Engineer: The target is a PadR family transcriptional regulator from Pseudonocardiaceae.

Target sequence: MEISQLLKGVLDLAVLAVLREQDGYGYDVLRRLRQAGLDEVGDASVYGTLRRLYKAGLLTSYVVPSEEGPHRKYYSMNELGRQRLAEAGRTWHSFAKTMDDLLGEAA

Starting minibinder: SREYMEKLAELLKDRLKEEHPEVADRIVAARNALDGDDDEEIFEEIVRFLLHEIGIPKEFYEEVKEEAEAQ

This is the structural model for those sequences.
């Protein structure tokens, strides 16, 4: 199973985790996900996830103009987004422990 | 529109594939992943940032965009 298939279920969580550390615009979030080791995440998937999280009321946005390049639409987690991340993080840790137990200890 | 995004992606691929093949591939992959009529803004944002990161001036993008609009 490719890592990209695993990501389909958890990309929302990964994007929120990146934004917890610092606000980000689409390309920046994509770069930070790849730097964390998720090299196969696609441009469209990240931008679509940001739009979905924003429409769900978990993010706010603001625009920073640029003279040299494209304007940057930053996304920031609001309080609901932070609460959702904390809950999803606990759920993930419980799920990951269950899967490790089922698969046997890999290391 | 879908037709517009296809024309824009093909023009960009053709102009970029020799010097920036990875960027050309990402543009085509993004176009293929975005098939809704309301995805045009997302696709253009992806393209603008990809081109900016490899140092291609915005005039290049605007010129290719105008060509795609002219059909």
């Amino acid at each position: 199973m490719e890592i990209s298939q695993l990501l389909k279920g958890v990309l929302d969580l990964a994007v929120l985790a990146v934004l917890r550390e610092q606000d980000g615009y689409g390309y920046d979030v994509l770069r930070r996900l790849r730097q964390a080791g998720l090299d196969e995440v696609g441009d469209a998937s990240v931008y679509g996830t940001l739009r979905r999280l924003y429409k769900a009321g978990l993010l706010t946005s603001y625009v920073v103009p640029s003279e040299e390049g494209p304007h940057r639409k930053y996304y920031s987690m609001n309080e609901l987004g932070r609460q959702r991340l904390a809950e999803a993080g606990r759920t993930w840790h419980s799920f990951a422990k269950t899967m490790d137990d089922l698969l046997g200890e890999a290391a | 529109s879908r037709e517009y995004m296809e024309k824009l992606a093909e023009l960009l691929k053709d102009r970029l594939k020799e010097e920036h093949p990875e960027v050309a591939d990402r543009i085509v992959a993004a176009r293929n992943a975005l098939d809704g009529d309301d995805d045009e803004e997302i696709f253009e944002e992806i393209v603008r940032f990809l081109l900016h990161e490899i140092g291609i001036p915005k005039e290049f993008y605007e010129e290719v965009k105008e060509e795609a609009e002219a059909q």

Analyst: All structures and binding outcomes here come from computed models of the complex, not from measurements.

Engineer: The first step is I46V. The binder's Ile46, in helix 3, rests against the target's Asp43 and Tyr47. What happens?

Analyst: Predicted affinity decreases. Valine reaches the same residues but, being one carbon smaller, probably fills the space less well.

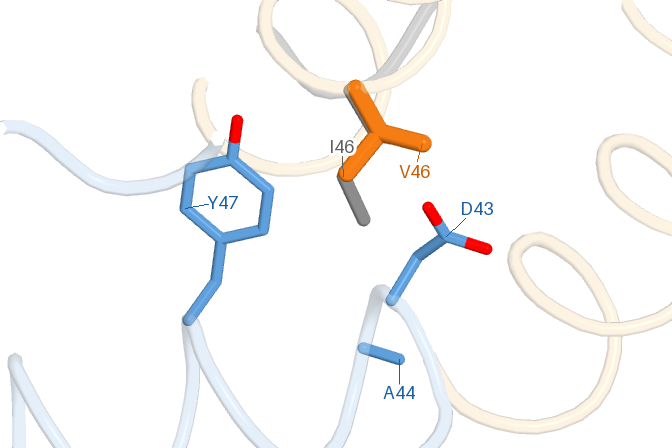
I46V beside target Asp43, Ala44 and Tyr47, with the old side chain gray, the new one orange and target residues blue. The close-ups each come from a single predicted structure, whose polar contacts are dashed; only those that persist from model to model count as bonds in the text.

Engineer: And D38M? This binder loop aspartate only grazes the target's Arg51.

Analyst: It is computed to be strongly unfavorable. No reliable binding pose emerges, and so slight a contact hardly explains that. Aspartate may stabilize the start of helix 3 or complement the nearby positive charge.

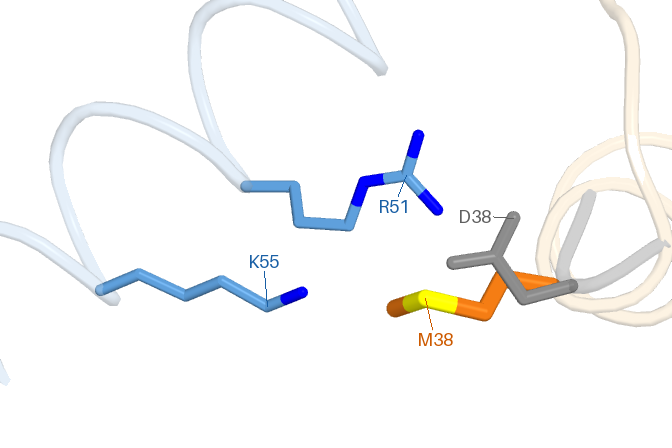
D38M overlaid on the earlier design's pose, near target Arg51 and Lys55.

Engineer: What about E53H, where the helix 3 glutamate lies against the target's Tyr27?

Analyst: Predicted affinity rises, so this becomes the template, the best design so far on which further substitutions are made. His53 also meets Tyr27, and its ring may suit an aromatic neighbor better than a carboxylate does.

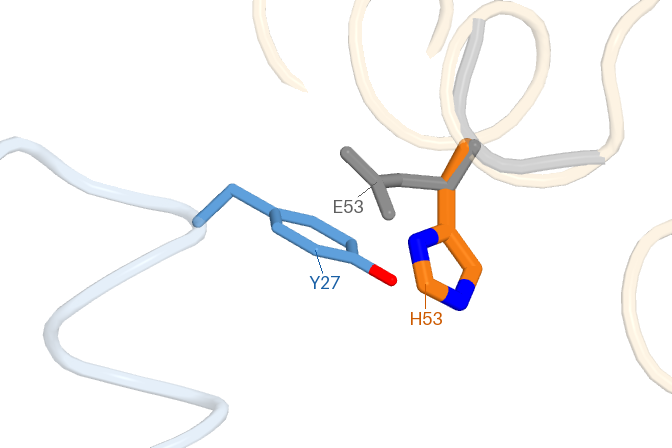
E53H beside target Tyr27.

Engineer: R48Q replaces a helix 3 arginine that touches the target's Pro70.

Analyst: The variant is predicted to bind much worse and cannot be placed with confidence. Glutamine may lack the reach to lie along that target loop.

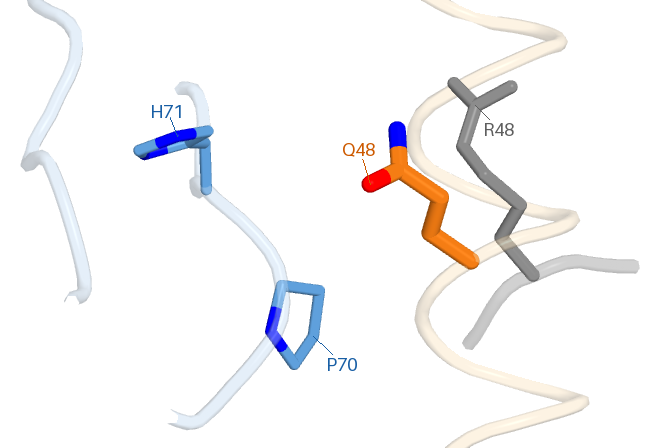
R48Q near target Pro70 and His71.

Engineer: How do L34V and K58D fare together? The binder's loop residue Leu34 covers target Ala44, while Lys58 in helix 4 has no stable contact.

Analyst: Predicted affinity falls sharply, leaving no dependable pose. Valine may be too short to cover Ala44, or the new aspartate may repel the target's Glu68, but the effects cannot be separated.

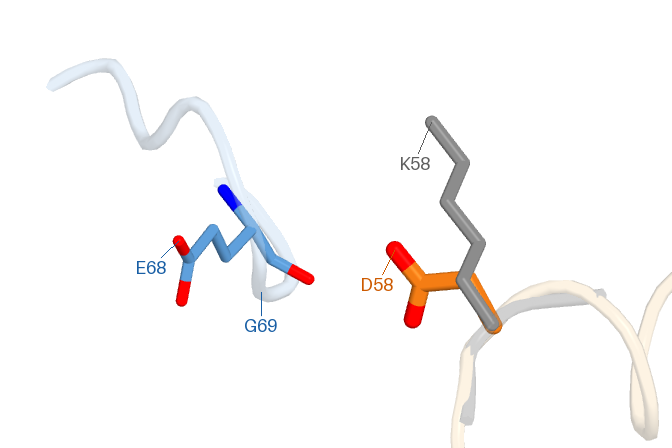
K58D overlaid on the earlier design's pose, near target Glu68 and Gly69.

Engineer: Next come E45M and H53G, in helix 3. Glu45 lies against the target's Tyr47, and His53 against its Tyr27.

Analyst: The pair is predicted to be very damaging, and the binding arrangement becomes uncertain. Methionine removes a charge, while glycine removes a ring and tends to weaken helices. Either could be responsible.

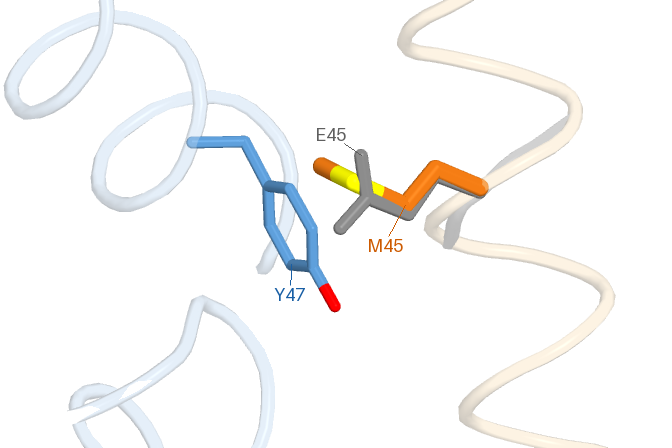
E45M overlaid on the earlier design's pose, beside target Tyr47.

Engineer: What does L34N do alone, at the leucine covering target Ala44?

Analyst: Predicted affinity decreases greatly, again without a reliable pose. Alanine's methyl group probably wants a sizable nonpolar partner, which would also fit the earlier valine result.

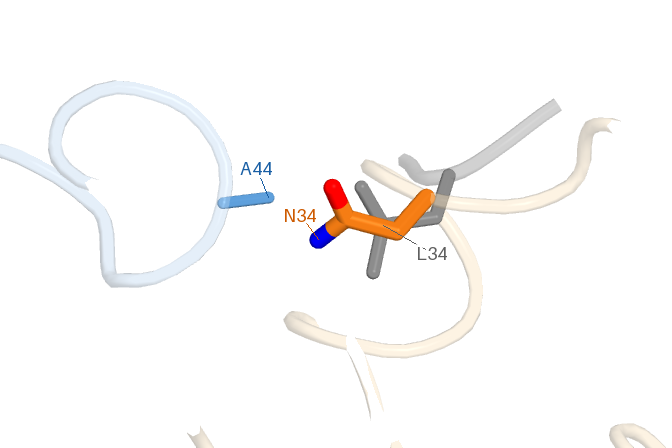
L34N overlaid on the earlier design's pose, beside target Ala44.

Engineer: Now H52F with I56Y. His52 in helix 3 touches the target's Gly69 and Pro70, and Ile56 in the following loop has no consistent contact.

Analyst: This design is predicted to bind better, and both substitutions join the template. Phe52 keeps those contacts and adds target Glu68, while Tyr56 finds no steady partner. A larger nonpolar ring may cover the target loop better, though neither substitution can be credited alone.

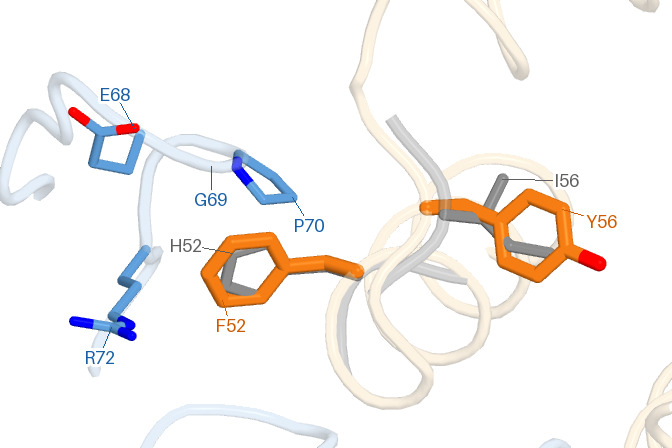
H52F and I56Y near target Glu68, Gly69, Pro70 and Arg72.

Engineer: F49D changes a helix 3 phenylalanine that sits among the target's Tyr25, Tyr27, Pro70 and Arg72. What follows?

Analyst: Predicted affinity increases, and Asp49 enters the template. It still touches Tyr25 and Tyr27, gives up Pro70 and Arg72, and hydrogen-bonds to target Tyr47. The binder's Glu45 now reaches target Lys73 and hydrogen-bonds to Tyr75, while its Phe52 leaves target Gly69 and Pro70. A short hydrogen-bond acceptor seems to let helix 3 settle among the tyrosines.

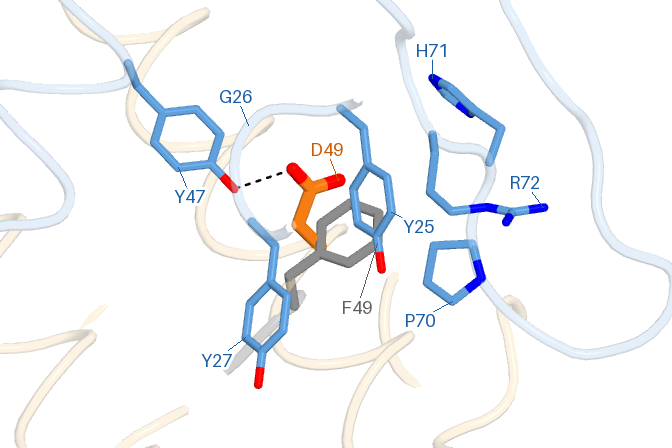
F49D among target Tyr25, Tyr27, Tyr47, Pro70 and Arg72.

Engineer: And L50G with Y61F? Leu50 in helix 3 leans on the target's Tyr27, and Tyr61 in helix 4 just brushes its Pro70.

Analyst: Together they are computed to be unfavorable. Neither new residue holds a target contact, and the binder's Arg48 loses a hydrogen bond to target His71. Lost leucine packing and a looser helix are plausible causes, though Y61F may contribute.

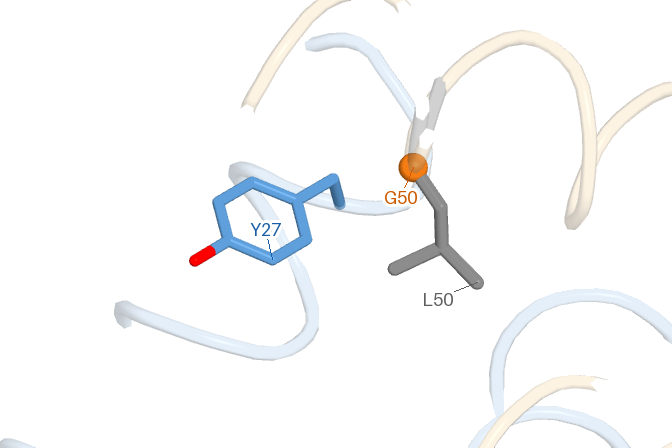
L50G beside target Tyr27.

Engineer: The next step pairs E45R with P57G. Glu45 contacts the target's Tyr47, Lys73 and Tyr75, and the binder's loop proline skims target Glu68 through Pro70.

Analyst: Predicted affinity falls steeply. Arg45 keeps Tyr47 but loses the Tyr75 hydrogen bond and puts a positive charge beside Lys73. Gly57 makes only faint contact. The binder's Phe52 returns to the target loop, but its Glu41 loses a salt bridge to target Arg51 and its Arg48 leaves target His71. Charge repulsion is a likely factor, perhaps along with added loop flexibility.

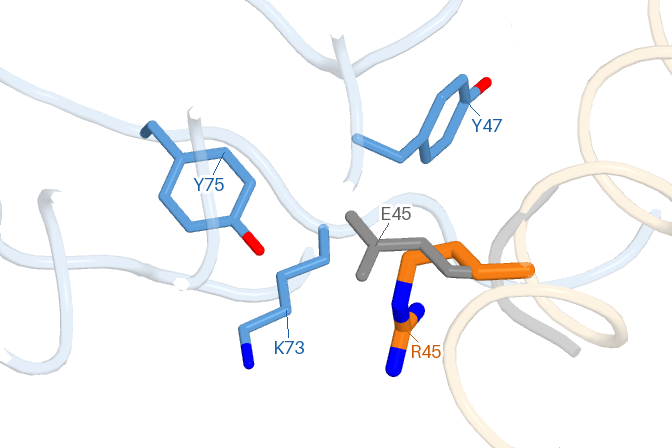
E45R near target Tyr47, Lys73 and Tyr75.

Engineer: What about H20R with D49E? The binder's loop residue His20 has no regular target partner, while Asp49 touches target Tyr25 and Tyr27 and bonds to Tyr47.

Analyst: That combination is predicted to bind far worse. Arg20 finds no partner either. Glu49 trades the Tyr47 bond for a salt bridge with target Arg72, and the binder's Glu45 loses its Lys73 contact and Tyr75 bond. Binder Asp39 replaces Glu41 in pairing with target Arg51. The longer side chain may upset the polar network despite the new salt bridges, although H20R cannot be excluded.

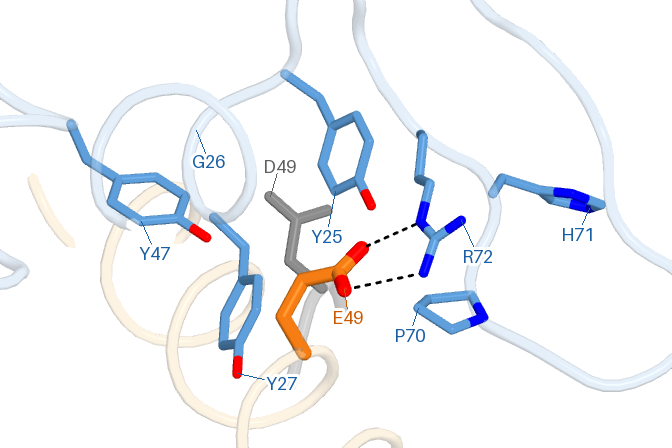
D49E among target Tyr25, Tyr27, Tyr47, Pro70 and Arg72.

Engineer: And R48I? In this template, Arg48 lies along the target's Pro70 and His71 and hydrogen-bonds to the histidine.

Analyst: Predicted affinity decreases. Ile48 keeps Pro70, which binder Phe52 now also touches, but loses His71. Taken with the glutamine result, this suggests the position benefits from both length and a polar tip.

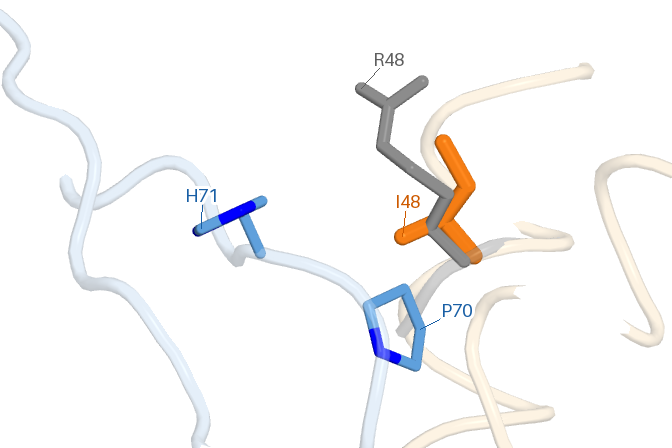
R48I near target Pro70 and His71.

Engineer: E41Q alters the helix 3 glutamate that forms a salt bridge with target Arg51.

Analyst: It is predicted to be tolerated, with about equal affinity, and the template stays. Gln41 hardly reaches Arg51, while binder Lys58 gains contact with target Glu68 and a hydrogen bond to the Ser66 backbone. Those gains may compensate, or the salt bridge may be worth little.

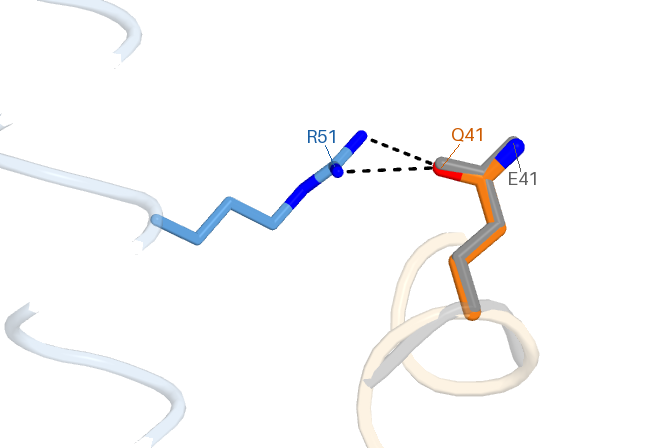
E41Q beside target Arg51.

Engineer: What does D49V do to the aspartate lying among target Tyr25, Tyr27 and Tyr47?

Analyst: It is computed to be highly unfavorable. Valine retains Tyr25 and Tyr27 but cannot hydrogen-bond to Tyr47. The binder also loses Glu45's Lys73 contact and Tyr75 bond, along with Glu41's salt bridge. Its Phe52 regains target Gly69 and Pro70 and its His53 bonds to target Tyr25, apparently without making up the loss. Small size alone seems insufficient here.

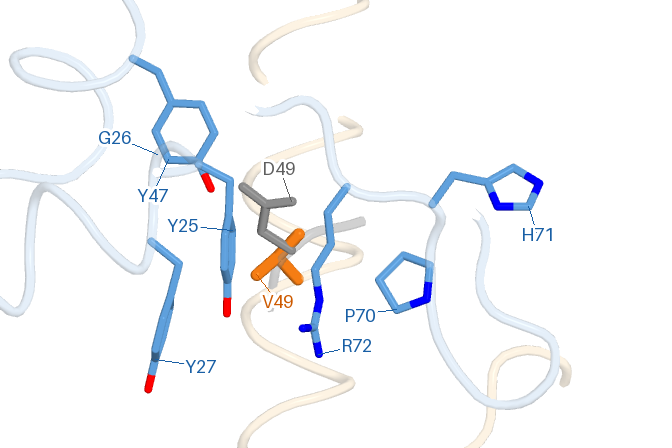
D49V among target Tyr25, Tyr27, Tyr47, Pro70 and Arg72.

Engineer: How about E41H, at the glutamate paired with target Arg51?

Analyst: Predicted affinity is essentially unchanged, so the template keeps Glu41. Histidine only brushes Arg51 and nothing is gained elsewhere, which suggests this salt bridge contributes little.

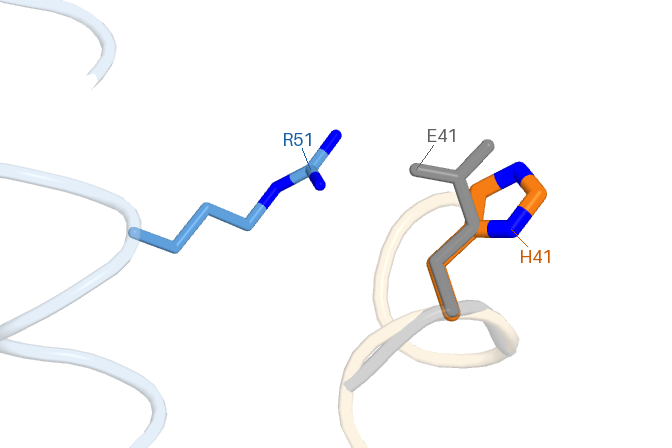
E41H beside target Arg51.

Engineer: Then D49F with Y56E? Asp49 bonds to target Tyr47 and touches Tyr25 and Tyr27, while the binder's loop residue Tyr56 lightly touches target Glu68 through Pro70.

Analyst: These are predicted to be severely damaging. Phe49 recovers its original contacts, Phe52 returns to the target loop, and binder Asp39 takes over target Arg51 from Glu41. The hydrogen bonds to target Tyr47 and Tyr75 disappear, as does Glu45's contact with Lys73, which probably explains part of the loss. Glu56 has no lasting contact, but its charge may sit poorly near Glu68.

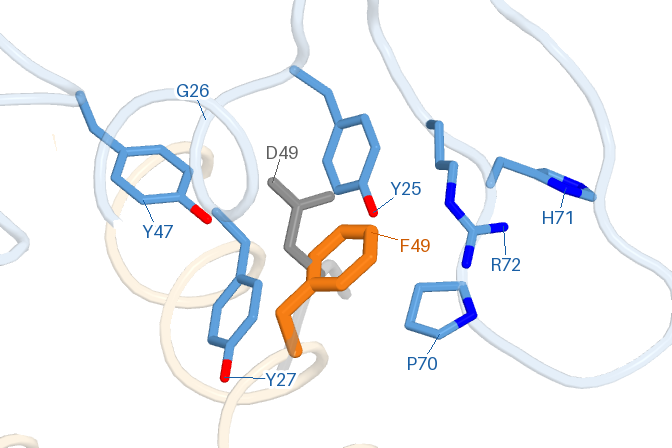
D49F among target Tyr25, Tyr27, Tyr47, Pro70 and Arg72.

Engineer: Which design is best overall?

Analyst: The one carrying F49D, H52F, E53H and I56Y. It has a confidently modelled interface and is predicted to bind far better than the start.

Final sequence: SREYMEKLAELLKDRLKEEHPEVADRIVAARNALDGDDDEEIFEEIVRDLLFHIGYPKEFYEEVKEEAEAQ

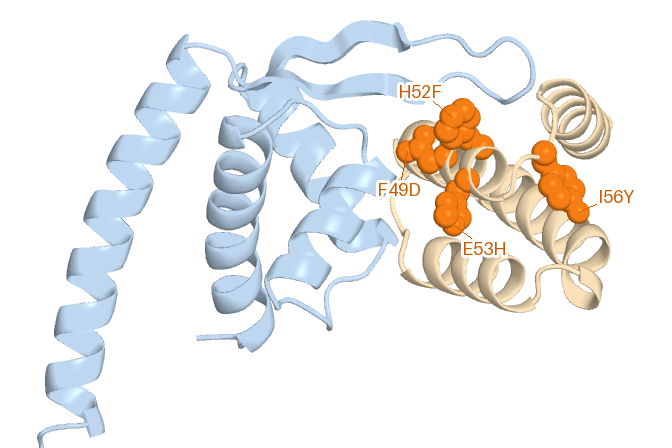
The final complex, with the target pale blue, the binder pale orange and side chains that differ from the start as orange spheres.

Engineer: So what does this target want from a binder?

Analyst: The predictions favor a helix laid across the target's tyrosines with well-placed acidic groups: aspartate at binder position 49 bonding to Tyr47, and glutamate at 45 bonding to Tyr75 beside Lys73. They also favor histidine at 53, which hydrogen-bonds to target Tyr27 in the final model, and arginine at 48 along target Pro70 and His71.

Around these, they favor sizable nonpolar side chains: binder Leu34 on target Ala44, Ile46 on Asp43 and Tyr47, and probably Leu50 on Tyr27. The binder's Phe52, which ends up against target Ser66 and Arg72, is supported only jointly with Tyr56. Position 41 tolerates glutamine or histidine.

The predictions argue against shrinking the nonpolar contacts, putting a nonpolar residue at 49, or swapping Asp38 for methionine. Paired substitutions also cast doubt on a longer acid at 49, positive charge at 45 and glycine within helix 3.